The target is a phosphopantetheine-binding protein.

Target sequence: MNSPWDPRFEALMRAALRLLEPDEPLLPDLPTTDYGLDSLAMVELLLGIEETYGIWIPDDVVEPGLFATPEMLWNTVAELCGSDSSSMT

Starting nanobody, numbered sequentially along the chain: EVQLVESGGGLVQPGRSLTLSCAASGFIVSGQRLGWYRQAPGKQRELVAAITSFLSAVIDSVRGRFTISRDNAKNSIYLQMNSLRPEDTALYYCARWKFDGPRRLVIIYWGQGTQVTVSS

Here is the predicted structure of the unmutated complex.
């Protein structure tokens, strides 16, 4: 199946998940802490996403669960990318 | 004008401790995303520690030895470095990440750095 995200998000996630093998699929429900996502990697991933997508994820949105799976993080990124004033309907 | 001024570096023996300070001016550190980078001779600059409103963390190789903290009253952040090793020798930089909404990009502000040398 195609992933729900684009190749830029895929690359950022793989850089942060040190224990994910290159040929292993990045599954949407993959438990990121089992694949080497630590607290500093979370900060680096957050900053990389913000730079790549030109968004700022508010600190009060960043909860421990935000990074739990790739799809949880991507859903937030996609919402912020699509949340200009016209997309709130 | 945003400024970050590091201090507290020096020459120390292995196993000793240092506290690095980063005094900020031109903005209030409370709630900001700040961190410490280091650049060892011949290596790329690497993030060592970060502090935000939601977490503080250090790189694995210094876990249990280094601690990042924030003092809002002094408008400063600190890096407490314990059990120093020769591989910790580097120029240490304070950094701030700021989102520039009009340009839709993250800007990184840097200090000039403070040298830490760990040598027997």
């Amino acid at each position: 199946m195609n992933s729900p995200w684009d190749p830029r998000f895929e690359a950022l996630m793989r850089a942060a998940l040190r224990l994910l093998e290159p040929d292993e699929p990045l599954l949407p429900d993959l438990p990121t802490t089992d694949y080497g996502l630590d607290s500093l990697a979370m900060v680096e991933l957050l900053l990389g996403i913000e730079e790549t997508y030109g968004i700022w994820i508010p600190d009060d949105v960043v909860e421990p669960g935000l990074f739990a799976t790739p799809e949880m993080l991507w859903n937030t990124v996609a919402e912020l990318c699509g949340s200009d004033s016209s997309s709130m309907t | 004008e945003v400024q970050l001024v590091e201090s507290g570096g020096g020459l120390v023996q292995p196993g000793r401790s240092l506290t690095l300070s980063c005094a900020a001016s031109g903005f209030i550190v409370s709630g900001q995303r700040l961190g410490w980078y280091r650049q060892a001779p011949g290596k790329q600059r690497e993030l060592v520690a970060a502090i935000t409103s939601f977490l503080s963390a250090v790189i694995d190789s210094v876990r249990g030895r280094f601690t990042i903290s924030r003092d809002n009253a002094k408008n400063s952040i600190y890096l407490q470095m314990n059990s120093l090793r020769p591989e910790d020798t580097a120029l240490y930089y304070c950094a701030r990440w700021k989102f520039d909404g009009p340009r839709r990009l993250v800007i990184i502000y840097w200090g000039q750095g403070t040298q830490v040398t760990v040598s027997s």

All structures and binding effects described here are computed predictions, not measurements.

Trial 1 makes the binder changes G31D and R33Y in CDR1. Summary for the pair: a large predicted setback. Binder R33 forms salt bridges with target E50 and D59, hydrogen-bonds to the I57 backbone and rests against L46 and W56, while binder G31 only grazes D59. The variant cannot be placed reliably. Removing a positive charge and adding a negative one beside an acidic patch could both be costly.

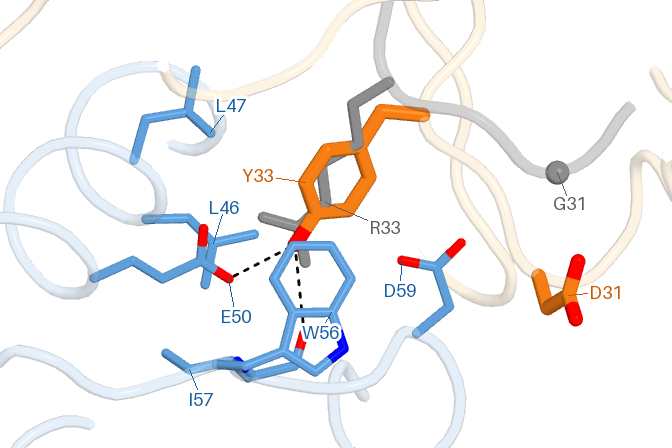
Binder changes R33Y and G31D near target E50, W56, I57 and D59, with old side chains gray, new ones orange and target residues blue. Each close-up shows one of several predicted models, with close polar atoms joined by dashes; the text follows the consensus of the predictions, so the two can differ.

Trial 2 makes S53T in CDR2. Taken on its own, it appears binding-neutral in the prediction and is not kept. Threonine retains the hydroxyl group and the hydrogen bond to target D59. An added backbone hydrogen bond to D59 and new contacts by neighboring binder residues bring no clear benefit.

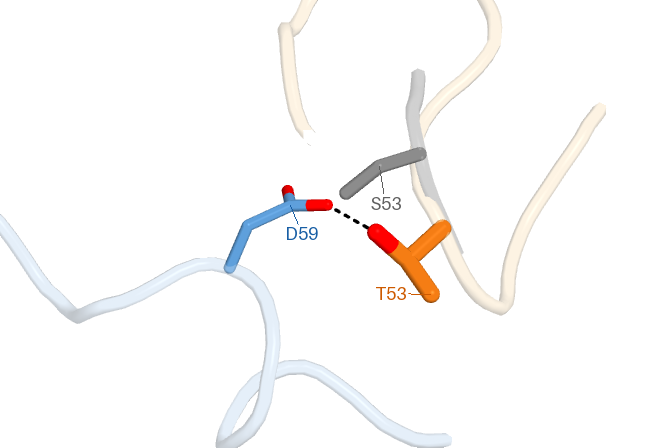
S53T beside target D59.

Trial 3 combines R33W with I59M in CDR2. The predicted effect is strongly unfavorable for binding. Tryptophan cannot reproduce arginine's salt bridges to target E50 and D59, and methionine replaces a branched side chain lying against target L40. No reliable pose emerges. Loss of binder R33 is the suspect shared with trial 1, although neither trial isolates it.

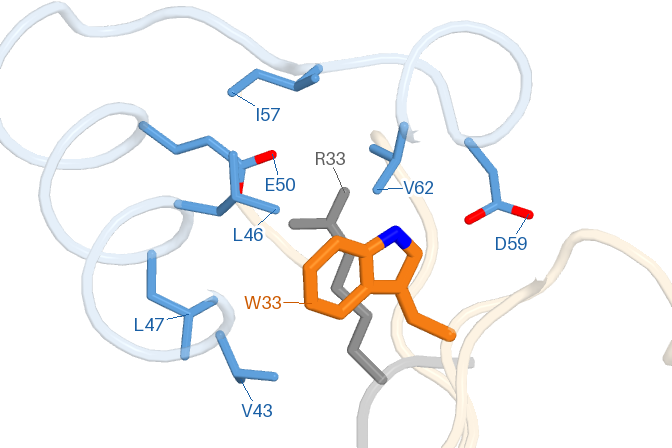
R33W near target L46, E50, I57 and D59.

Trial 4 pairs S53R with R104V in CDR3. In summary, this is a large predicted setback. Beforehand, binder S53 hydrogen-bonds to target D59, and binder R104 to the backbone of target Y53 and G54. The variant's placement is uncertain. Arginine may be too bulky for position 53 despite its complementary charge, but either change could be responsible.

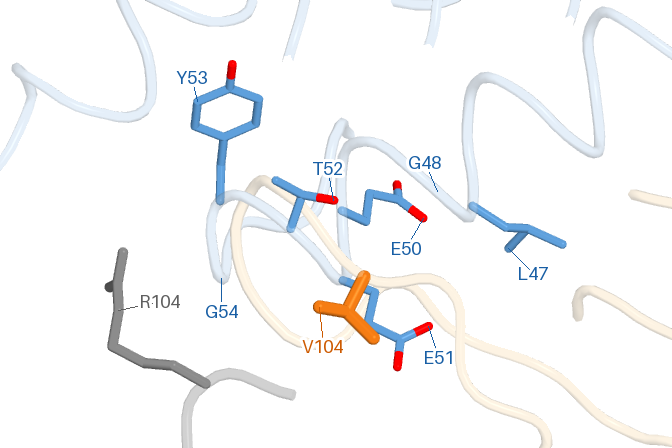
R104V, with the variant laid onto the earlier design's pose, near target E50, E51, Y53 and G54.

Trial 5 makes L55E and I59F in CDR2. Taken together, they are predicted to disfavor binding. Binder L55 and I59 cover V43 and L40, respectively, on a target helix, and the variant has no dependable pose. A carboxylate probably suits this nonpolar surface poorly, and phenylalanine may not fit where isoleucine does.

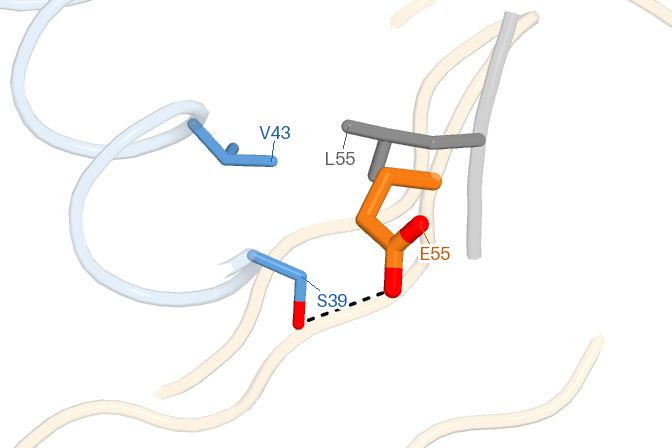
L55E beside target S39 and V43.

Trial 6 makes K98A in CDR3, still on the starting design. The predicted effect is favorable for binding, and this becomes the best design so far. The lysine has no persistent target contact, and the alanine only brushes target W56. Contacts explain little here, so the benefit may lie in loop shape or charge.

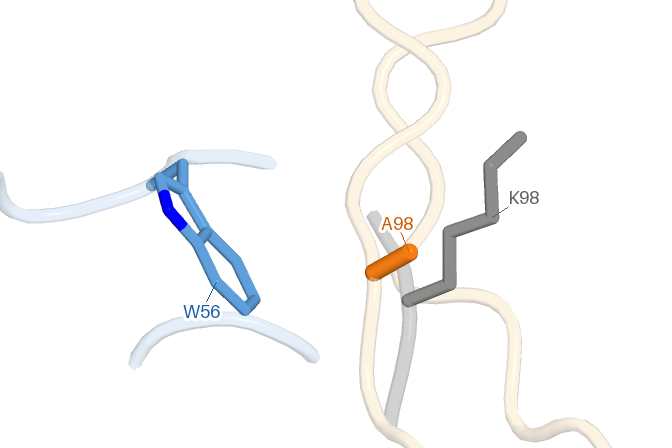
K98A near target W56.

Trial 7 combines F54I in CDR2 with F99V in CDR3. Summary for the pair: a large predicted setback. Binder F54 sits against target L46, D59 and V62, and binder F99 against target G54, I55 and W56. With both rings replaced, no reliable pose is found. Smaller, branched side chains may fill these sites poorly, though their effects cannot be separated.

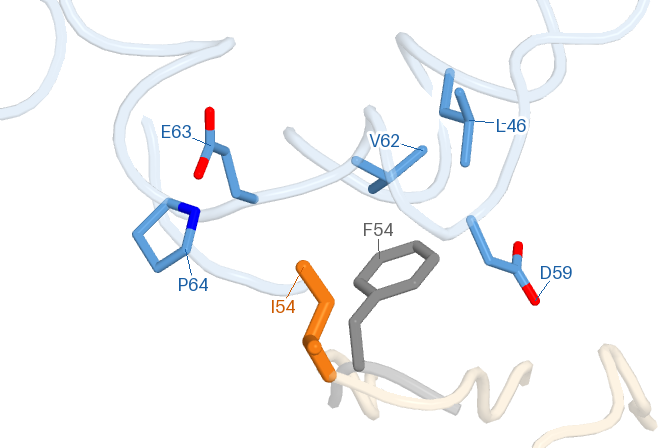
F54I near target L46, D59 and V62.

Trial 8 makes F99A and V106P in CDR3. Together they are predicted to favor binding, and both join K98A in the best design so far. Binder A99 retains only target W56 from the ring's former partners. Binder position 106 keeps target E50 and trades E51 and W56 for G54 and I55. Binder R104 loses its contact with target D84 and its hydrogen bonds to the Y53 and G54 backbone, so these seem dispensable here. Proline may stiffen the loop in a useful shape, but neither change can be credited alone.

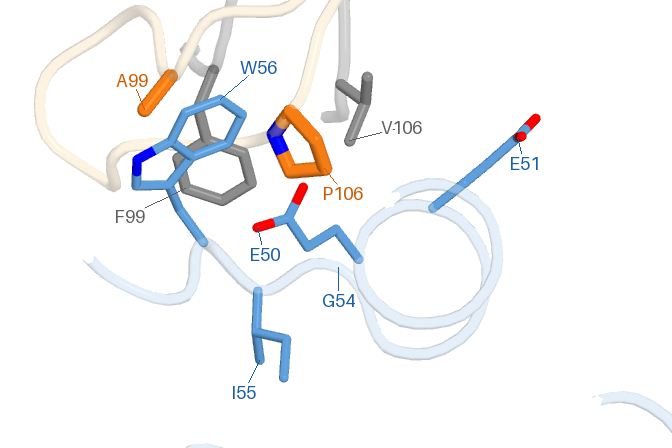
V106P and F99A near target E50, E51, G54, I55 and W56.

Trial 9 makes F54W. The predicted effect is neutral for binding, and phenylalanine stays. Tryptophan meets the same target residues, L46, D59 and V62, suggesting that the site accepts a larger aromatic ring without rewarding it.

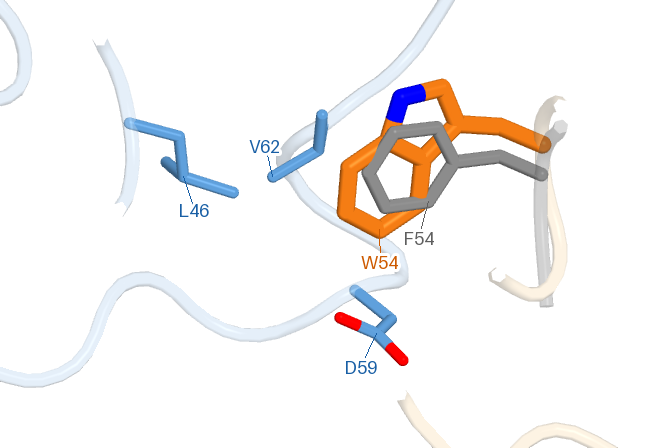
F54W beside target L46, D59 and V62.

Trial 10 makes W97Y in CDR3. Summary for this change: a large predicted setback. Both side chains contact target L47 and W56, and binder L55 even gains target M42, so the contacts do not explain the result. The broader, less polar indole may cover this hydrophobic patch better than a phenol does.

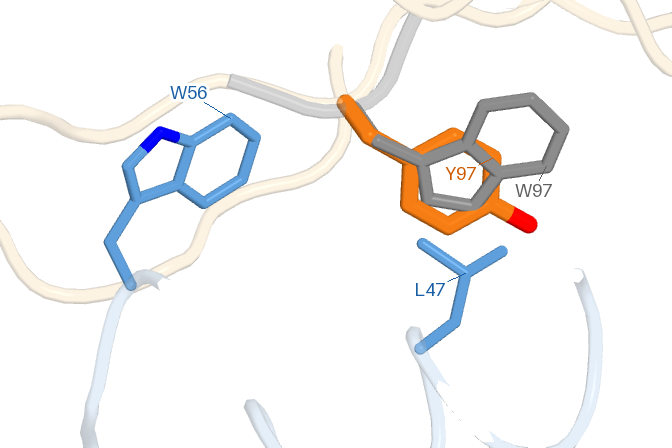
W97Y beside target L47 and W56.

Trial 11 makes T52V in CDR2. On its own, it is predicted to be binding-neutral and is not kept. Threonine has no lasting target contact, whereas valine reaches target V43, and binder S53 and F54 gain target V62 and P64, respectively. Losses may offset these gains: binder R33 leaves target L46, and the binder's framework L47 leaves target L40 and E44.

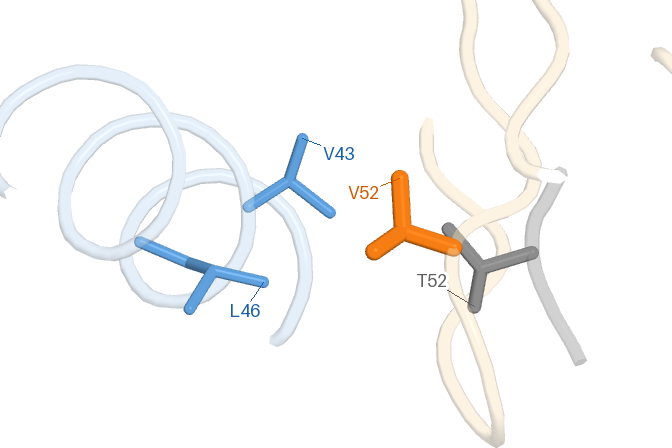
T52V near target V43 and L46.

Trial 12 combines S53T and F54W. The computed effect on binding is neutral, and neither is kept. Binder W54 preserves the contacts with target L46, D59 and V62, while binder R33 loses L46. Binder T53 only skims D59, suggesting that serine's hydrogen bond there is not essential.

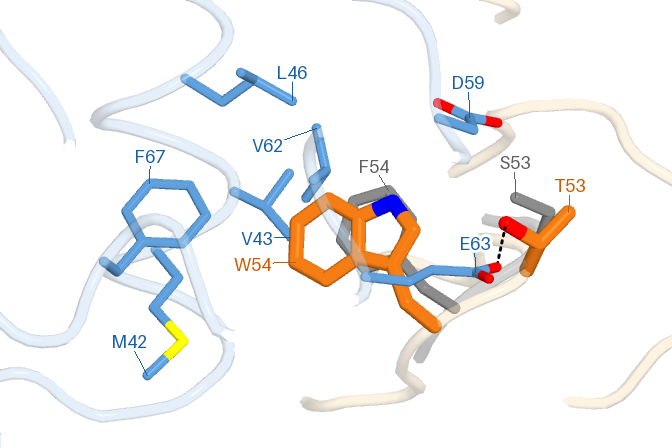
F54W and S53T near target V43, L46, D59 and V62.

Trial 13 pairs L34V in CDR1 with R104G. In summary, this is a predicted setback. Before and after, binder position 34 makes no steady contact and position 104 only grazes target W56. Binder S53 exchanges its hydrogen bond to target D59 for simple contact, while binder T52 and F54 gain target V43 and P64, respectively. These shifts offer no clear explanation, though altered internal packing or a looser loop could contribute.

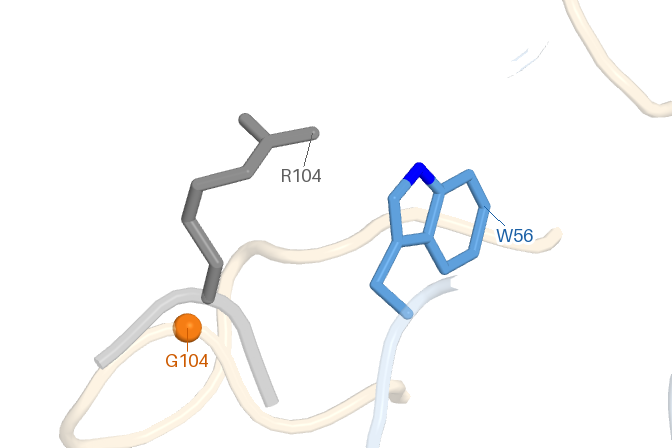
R104G near target W56.

Trial 14 makes I108T in CDR3. Taken on its own, it is expected to favor binding, and it enters the best design so far. Neither side chain holds a target contact, so any benefit from the smaller, more polar residue is presumably indirect.

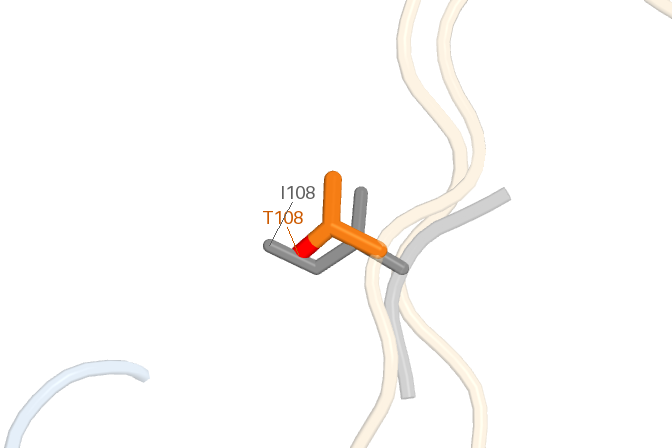
I108T, with no target residue close enough to be drawn.

Trial 15 combines A50W in CDR2 with R103K in CDR3. The predicted effect is strongly unfavorable for binding. Binder A50 lies against target V43, whereas binder R103 has no stable target partner. The variant cannot be positioned with confidence. Crowding by tryptophan seems a likelier cause than the conservative lysine, but the trial does not separate them.

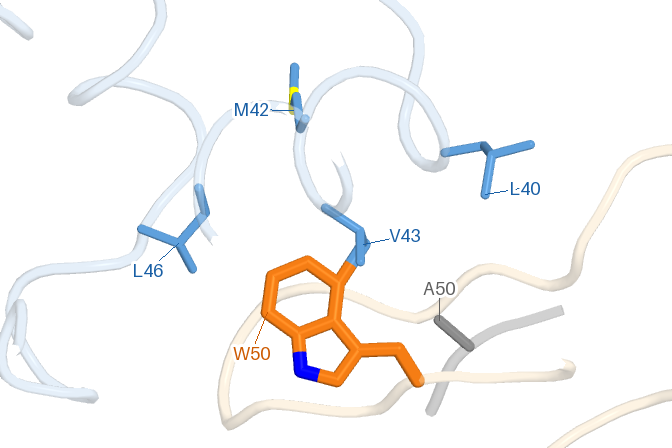
A50W near target L40, M42, V43 and L46.

Trial 16 makes L55R and P106S. Summary for the pair: a large predicted setback. Binder L55 touches target S39 and V43, whereas arginine hydrogen-bonds to S39 and gives up V43. At binder position 106, serine contacts target W56 in place of E50 and G54. Lost hydrophobic contact, as suspected in trial 5, and greater loop flexibility are both plausible causes.

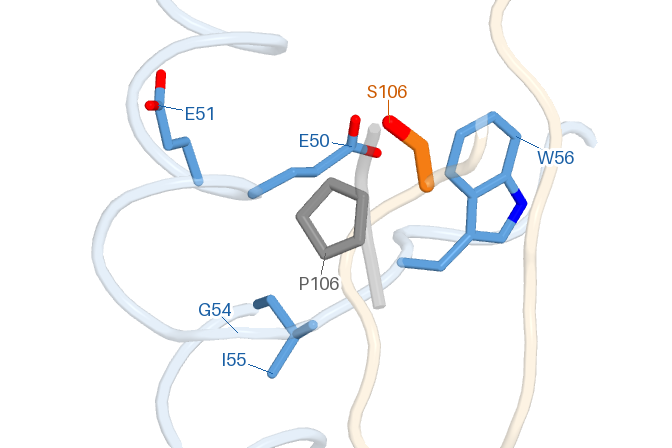
P106S near target E50, G54 and W56.

Trial 17 makes F54W, now alongside I108T. Taken on its own, the change appears binding-neutral in the prediction and is not kept. Either ring contacts target L46, D59 and V62, again suggesting that the extra bulk adds little.

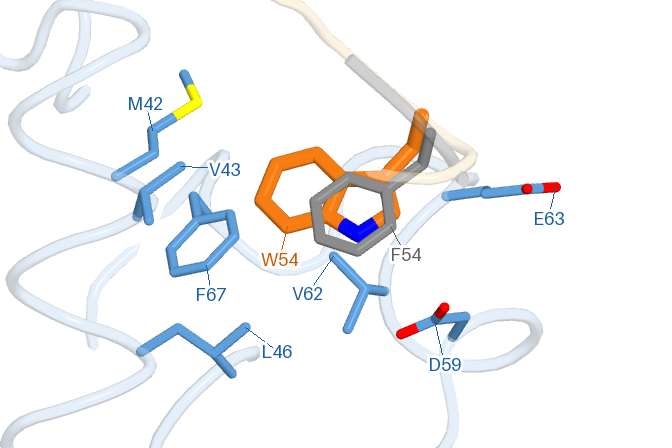
F54W near target L46, D59, V62 and F67.

The best design overall comes from trial 14 and carries K98A, F99A, V106P and I108T. It is predicted to be a far better binder than the starting nanobody, with moderate confidence in the modelled interface.

Final sequence: EVQLVESGGGLVQPGRSLTLSCAASGFIVSGQRLGWYRQAPGKQRELVAAITSFLSAVIDSVRGRFTISRDNAKNSIYLQMNSLRPEDTALYYCARWAADGPRRLPITYWGQGTQVTVSS

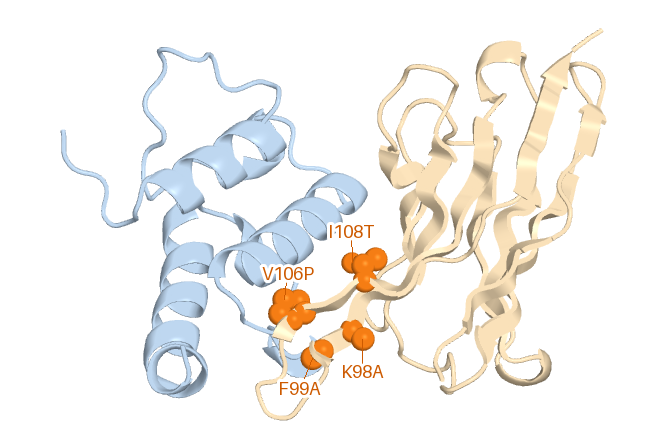
The whole final complex, with the target pale blue, the binder pale orange and side chains that differ from the start as orange spheres.

Against this target, the predictions favor a positive charge at the acidic patch, flanked by well-fitted hydrophobic side chains. On the binder, that means arginine at 33 to bridge target E50 and D59, tryptophan at 97 against target L47, and phenylalanine or tryptophan at 54 against target L46 and V62. Binder L47, A50, L55, A57 and I59 provide small or aliphatic cover for the helix around target L40 and V43, and binder position 53 accepts serine or threonine. In CDR3, the predictions favor alanine at 98, alanine at 99 together with proline at 106, and threonine at 108, so positions with little target contact also matter.

The clearest change to avoid is W97Y. On evidence from paired changes only, the predictions also argue against replacing binder R33 or P106, placing bulk at 50 or 53, putting a charge at 55, or removing the ring at 54. Added contacts alone do not ensure better predicted binding.